# Mutations in a minibinder against a bacterial helicase

The target was a bacterial helicase, possibly just one domain of it. The site was made mostly of strands and loops, with aromatic, aliphatic and charged side chains side by side. The binder was a 77-residue helical miniprotein. All structures and binding effects here were computed, not measured, and may be mistaken.

Target sequence: MTTRTDMTIEIFKKITTGGIPRDQLLQRLAEAGIQHNEYARVLFNDAHFTISEPHQVCLSVVSVKKLGLNNGGTSSEIFAAASRQGLALCPLELAAHFRLQYMDQPEGPYLTVASAKTRDDEEYPNGFYLRRLNGILWLRGYRATSDYIWEPASVFAFLTNEQAVSDCKR

Starting binder: NKEEKEKMEKELEEKFEKLVEKAKELGIKTEKELKKLFKEFEKEMKEFAKKLYPKLPNTDPEDQLTIMFGELLKRIQ

Modelled complex:
């Protein structure tokens, strides 16, 4: 039985992930016109960018404030708050699949894909974020120090750990 | 802090205007050549921002640079 807090977190999107080798995934991103920054390239080559078996997942998009952090929080605080609400971190692979299946992302603020840091190096990128800017879709990597306080309005995508609904919005 | 952010924004604007002037002086007319010129500026600005704001995620600076390149394309026609 899910906790009552899970009832306040909506499913944002159901996507298919896994099953595509890294080089083919990169080719699909390029064919779709999706641009990258240098941090994204570092993450594509990270040993933790592993390919899973094909499967479907549900994603939730939540603000730092929605997670209960009214004055913002560090990544650790945000991820811990998300975990308490039944949300999970995304594998690095997932961000690429999400990018390809979210081509109608609006202009406006970027969407950070919440992934575990793969190295204990503050100069190494933390994970990916998705951006649409002036009609161009980006899959970029980001770097944030462990003590950075994300604003309450900042939004993150998480996996929904609970299969609370079979009817994820199509 | 607010005072350092405003100084950085002003410096970015000044460097951008100098970049536009340099592109015109060099007679750069193609997007390909302009990307090459902008790439070195982009690297310098990222390093500058990192020195001033080492904790800040690169997200907003990357957006600003993307916007600036689009404006550069418009300015050189």
């Amino acid at each position: 039985m899910t906790t009552r807090t899970d009832m306040t977190i909506e499913i944002f999107k159901k996507i298919t992930t896994g099953g595509i080798p890294r080089d083919q995934l990169l080719q699909r991103l390029a064919e779709a016109g999706i641009q990258h920054n240098e941090y994204a390239r570092v993450l594509f080559n990270d040993a933790h960018f592993t390919i899973s078996e094909p499967h479907q997942v549900c994603l939730s998009v939540v603000s730092v404030k929605k997670l209960g952090l009214n004055n913002g929080g560090t990544s650790s605080e945000i991820f811990a708050a998300a975990s308490r609400q039944g949300l999970a971190l995304c594998p690095l692979e997932l961000a690429a699949h999400f990018r390809l299946q979210y081509m109608d992302q609006p202009e406006g603020p970027y969407l950070t894909v919440a992934s575990a840091k793969t190295r204990d190096d503050e100069e190494y990128p933390n994970g990916f974020y998705l951006r649409r800017l002036n009609g161009i879709l980006w899959l970029r990597g980001y770097r944030a120090t462990s003590d950075y306080i994300w604003e309450p309005a900042s939004v993150f995508a998480f996996l929904t750990n609970e299969q609370a609904v079979s009817d994820c919005k199509r | 802090n607010k005072e350092e952010k405003e100084k950085m924004e002003k410096e970015l604007e000044e460097k951008f205007e100098k970049l536009v002037e340099k592109a015109k002086e060099l007679g750069i007319k193609t997007e390909k050549e302009l990307k090459k010129l902008f790439k070195e500026f982009e690297k310098e600005m990222k390093e500058f921002a990192k020195k001033l704001y080492p904790k800040l995620p690169n997200t907003d600076p990357e957006d600003q640079l993307t916007i600036m390149f689009g404006e550069l394309l418009k300015r050189i026609q």

Each variant was made from the best design so far and compared with it. All mutations were in the binder.

## p.Lys50Asp

Lys50, in the binder's second helix, formed a salt bridge with target Glu123. Aspartate here made a far poorer predicted binder and was dropped. The variant had no reliable docked position, probably because reversing the charge turned attraction to Glu123 into repulsion.

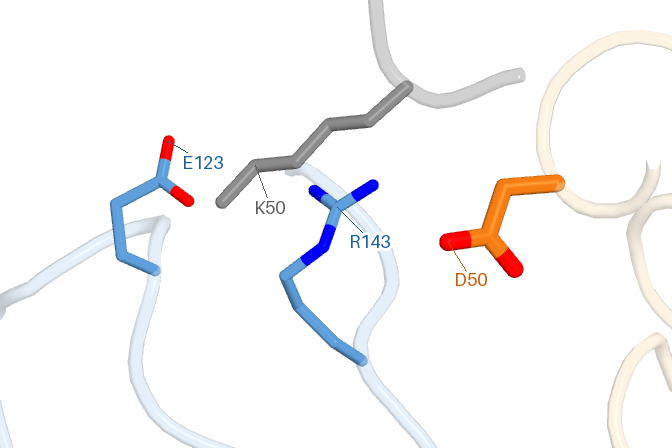
The p.Lys50Asp variant laid onto the earlier pose, with the old side chain gray, the new one orange, and target Glu123 and Arg143 blue. Only one of the repeated predictions is pictured each time, with dashes for its possible hydrogen bonds; the text goes by what most predictions agree on, which may be fewer bonds.

## p.Asn58Val

Asn58, at the start of helix 3, lay against target Tyr39 and Tyr142 and hydrogen-bonded to the backbone of Gly141 and Arg143. The valine variant was a much poorer predicted binder and was set aside. Its placement on the target was uncertain. Valine is similar in size but has no amide, so it likely left those backbone groups without a partner.

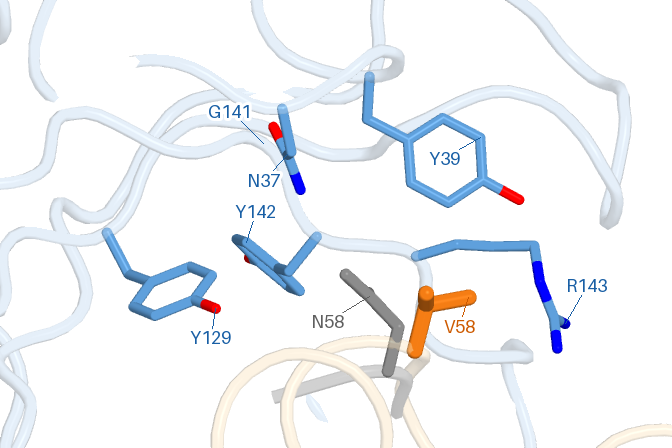
Close-up of p.Asn58Val with target Asn37, Tyr39, Tyr129, Gly141, Tyr142 and Arg143.

## p.Asp63Glu

In helix 3, Asp63 made salt bridges with target Arg131 and Arg140 and rested against Arg131 and Leu133. Glutamate gave a far poorer predicted binder, which was not kept. No convincing complex emerged. Since the charge was unchanged, the arginines seem to need the carboxylate at a precise distance from the helix.

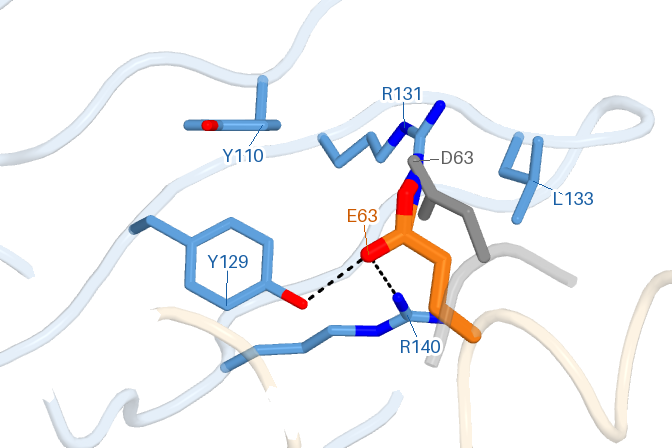
Close-up of p.Asp63Glu with target Tyr110, Tyr129, Arg131, Leu133 and Arg140.

## p.Gly70Ser

Gly70, farther along helix 3, had no lasting contact with the target. With serine, the design was about as good a predicted binder as before, so glycine stayed. The new side chain only grazed target Asn134, apparently too lightly to help or hinder.

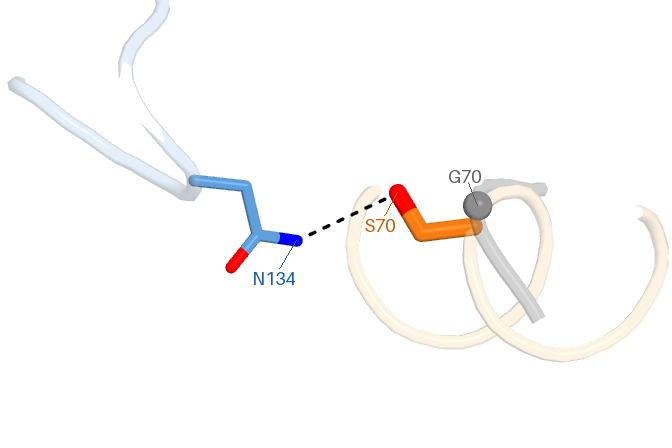
Close-up of p.Gly70Ser with target Asn134.

## p.Lys39Gln

The binder's Lys39, in helix 2, made no consistent target contact. The glutamine variant was a better predicted binder and became the best design so far. Gln39 also stayed clear of the target, so contacts do not explain the gain. Removing a charge from a lysine-rich helix may have helped indirectly.

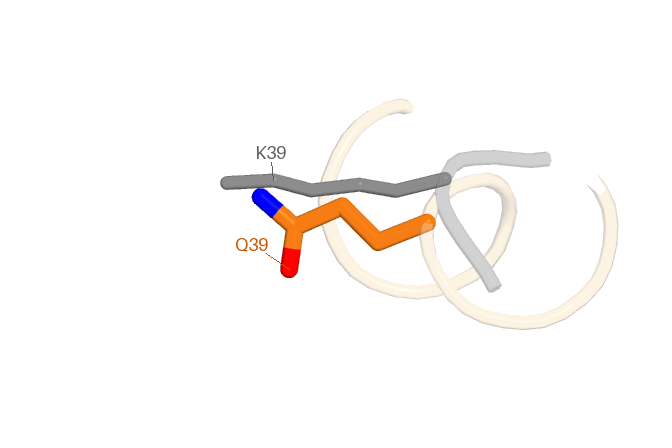
Close-up of p.Lys39Gln, with no target residue near enough to draw.

## p.Lys50Asp on the Gln39 background

In the updated design, Lys50 still paired with target Glu123. Aspartate again produced a far poorer predicted binder and was discarded. As before, the binding arrangement was left unresolved, which supports the inference that an acid is unwelcome opposite Glu123.

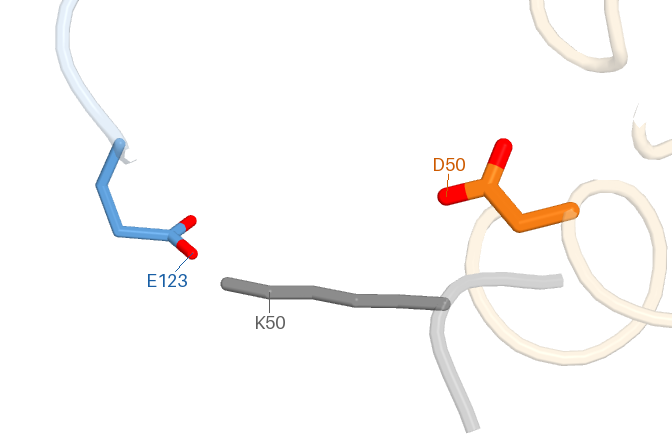
The p.Lys50Asp variant laid onto the earlier pose, with target Glu123.

## p.Ile67Ala

Ile67, in helix 3, sat against target Leu133. Shortening it to alanine yielded a much poorer predicted binder, and isoleucine was retained. The variant could not be docked with confidence. A methyl group was probably too small to cover the leucine, removing hydrophobic support next to the Asp63 salt bridges.

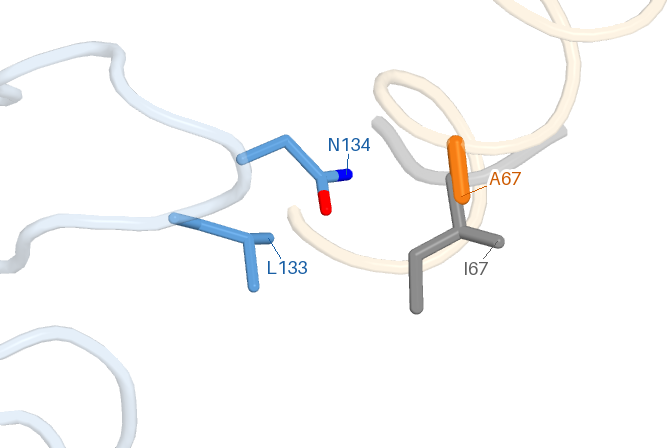
Close-up of p.Ile67Ala with target Leu133 and Asn134.

## p.Glu4Leu

Glu4, early in helix 1, did not regularly reach the target. The leucine variant was a poorer predicted binder and went no further. Leu4 made no steady contact either, leaving the interface no explanation to offer. An exposed hydrophobic side chain may simply have suited this helix less well.

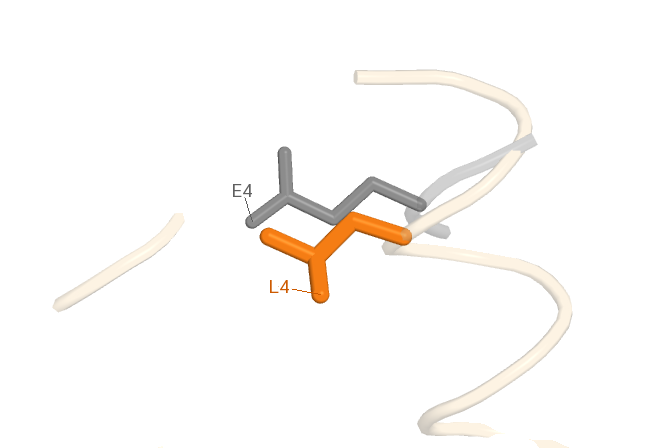
Close-up of p.Glu4Leu, with no target residue in drawing range.

## p.Pro54Ser

Pro54, in the loop between helices 2 and 3, hydrogen-bonded through its backbone to target Arg143. Serine made the design a far poorer predicted binder, so proline remained. No dependable pose was found. Serine has the same backbone carbonyl, which suggests that the proline ring mattered by holding the loop in shape.

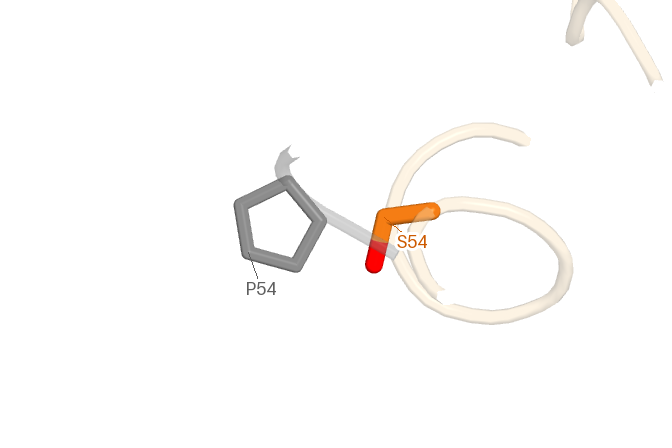
The p.Pro54Ser variant laid onto the earlier pose, with no target residue close enough to draw.

## p.Pro61Ala

Pro61, in the first turn of helix 3, had no persistent target contact. A better predicted binder resulted from alanine, which joined Gln39 in the best design so far. Ala61 gained no contact, so the cause was not evident at the interface. Alanine favors helices and may have steadied the turn leading into Glu62 and Asp63.

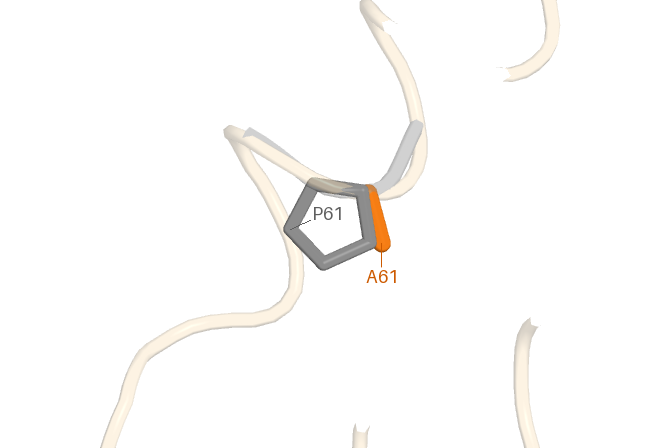
Close-up of p.Pro61Ala, with no target residue near enough to show.

## p.Glu62Phe

Glu62, in helix 3, hydrogen-bonded to target Asn37 and lay against both it and Arg140. The phenylalanine variant was a much poorer predicted binder and was abandoned. Its position on the target was ill defined. An aromatic ring cannot replace the carboxylate's hydrogen bond, and that loss likely counted at this polar spot.

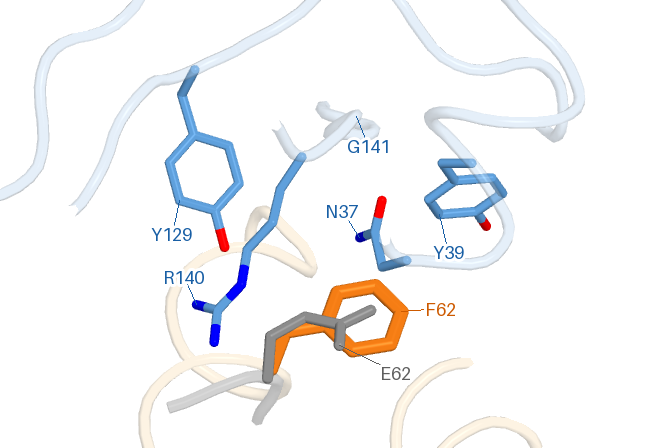
Close-up of p.Glu62Phe with target Asn37, Tyr39, Tyr129, Arg140 and Gly141.

## p.Glu9Lys

Glu9, in helix 1, had no regular partner on the target. Lysine gave a better predicted binder and was carried forward with Gln39 and Ala61.

Lys9 made no steady contact itself, but others shifted. Binder Lys5 gained a salt bridge with target Glu151, and Ile67 recovered its packing against Leu133, which had lapsed. Meanwhile, binder Lys55, Leu56 and Pro57 lost packing against target Asp147, Tyr148 and Trp150, respectively. Perhaps removing an acid one turn from Lys5 freed that lysine to pair with the target, or the more positive helix better suited the acidic loop.

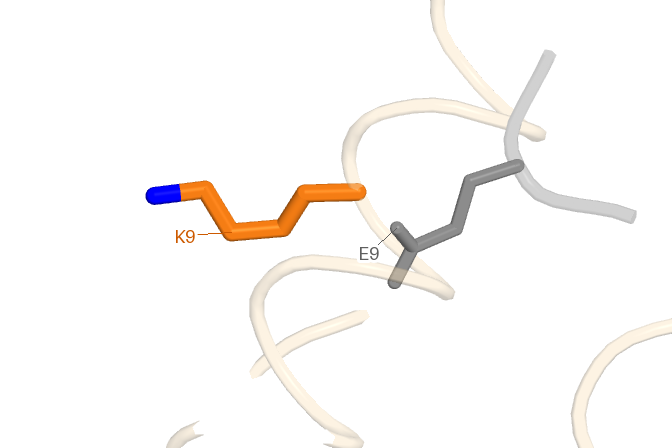
Close-up of p.Glu9Lys, with the old binder laid onto the new pose and no target residue close enough to draw.

## p.Asp63Leu

Asp63 still bridged target Arg131 and Arg140 beside Leu133. With leucine, the design was a far poorer predicted binder, and the mutation was rejected. No trustworthy complex was obtained. Leucine might suit Leu133 but offers the arginines no countercharge. Taken with the glutamate variant, this suggests that both charge and length mattered.

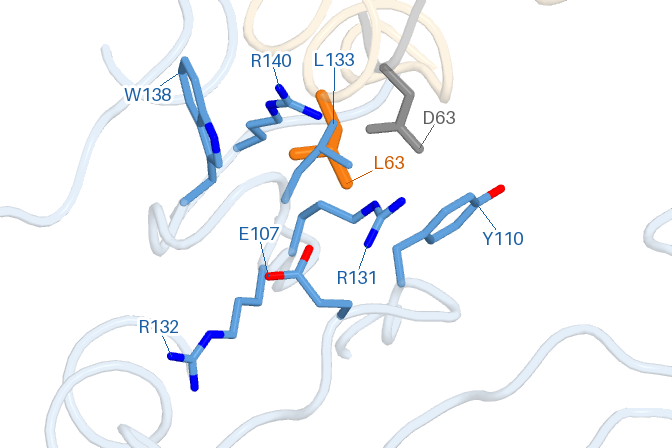
The p.Asp63Leu variant laid onto the earlier pose, with target Glu107, Tyr110, Arg131, Arg132, Leu133, Trp138 and Arg140.

## p.Glu62Ser

At this stage, Glu62 touched and hydrogen-bonded to target Asn37. Serine left a much poorer predicted binder and was not adopted. The variant lacked a well-defined pose. Although a hydroxyl can form hydrogen bonds, serine was probably too short to reach Asn37.

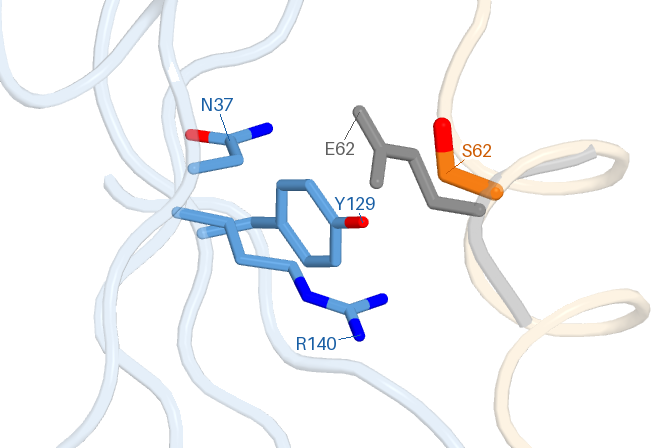
Close-up of p.Glu62Ser with target Asn37, Tyr129 and Arg140.

## p.Glu62Ala

Alanine was next placed at the same position, where Glu62 bonded to target Asn37. This too was a far poorer predicted binder, and glutamate stayed.

Ala62 lost Asn37 and only brushed target Tyr129 and Arg140. Elsewhere, binder Pro57 regained target Trp150, and Asn58 added a backbone-to-backbone hydrogen bond with Arg143, but these did not compensate. All the replacements at this position point to a need for a long, polar side chain.

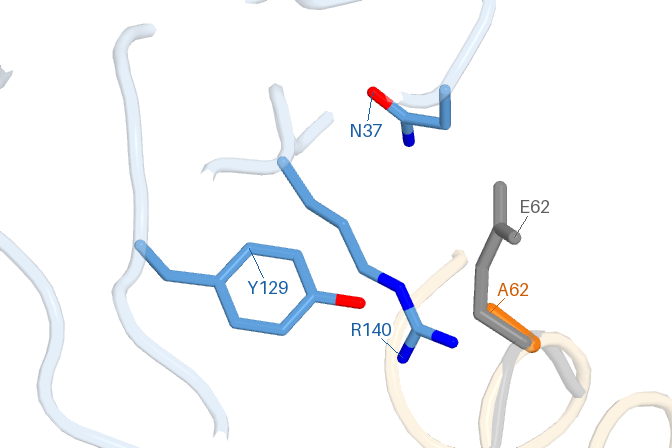
Close-up of p.Glu62Ala with target Asn37, Tyr129 and Arg140.

## The resulting design

The best design overall carried p.Glu9Lys + p.Lys39Gln + p.Pro61Ala. It was a far better predicted binder than the starting design, with a confidently modelled interface, although none of the mutated residues steadily touched the target.

Final binder: NKEEKEKMKKELEEKFEKLVEKAKELGIKTEKELKKLFQEFEKEMKEFAKKLYPKLPNTDAEDQLTIMFGELLKRIQ

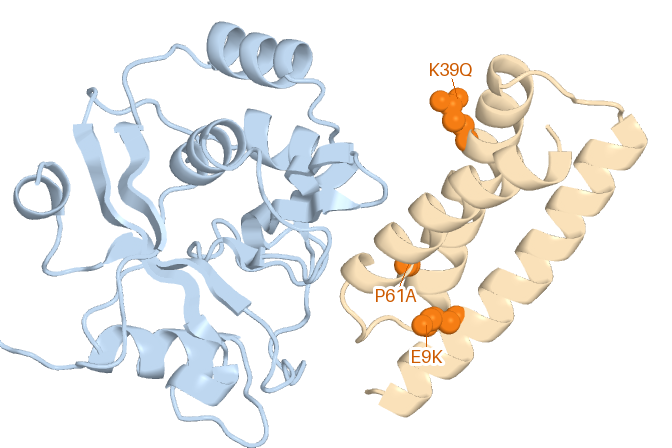
The final complex, with the target pale blue, the binder pale orange and the side chains that differ from the start as orange spheres.

## What the predictions favor at this site

The predictions favor an interface carried by binder helix 3 and the loop before it. Asn58 supplies an amide for the backbone of target Gly141 and Arg143, and Glu62 a long polar side chain for Asn37. Asp63 places a short acid against Arg131 and Arg140, while Ile67 provides hydrophobic bulk for Leu133. Pro54 appears to shape the loop that meets Arg143, and Lys50 offers a positive charge to Glu123.

Other modelled contacts were not tested by mutation. Binder Thr59 and Thr66 hydrogen-bonded to target Tyr110 and Arg140, respectively, Lys55 paired with Asp147, and Pro57 lay against Ala144 and Tyr148. At the binder's N-terminus, Asn1 and Lys5 engaged the target loop spanning Tyr148 to Glu151.

The predictions disfavor an acid opposite Glu123, hydrophobic replacements at binder positions 58, 62 and 63, a longer acid at 63, smaller side chains at 62 or 67, and serine in place of Pro54. They favor keeping the interface intact and refining the helices around it, testing each change, since even a mutation without target contacts, p.Glu4Leu, gave a poorer predicted binder.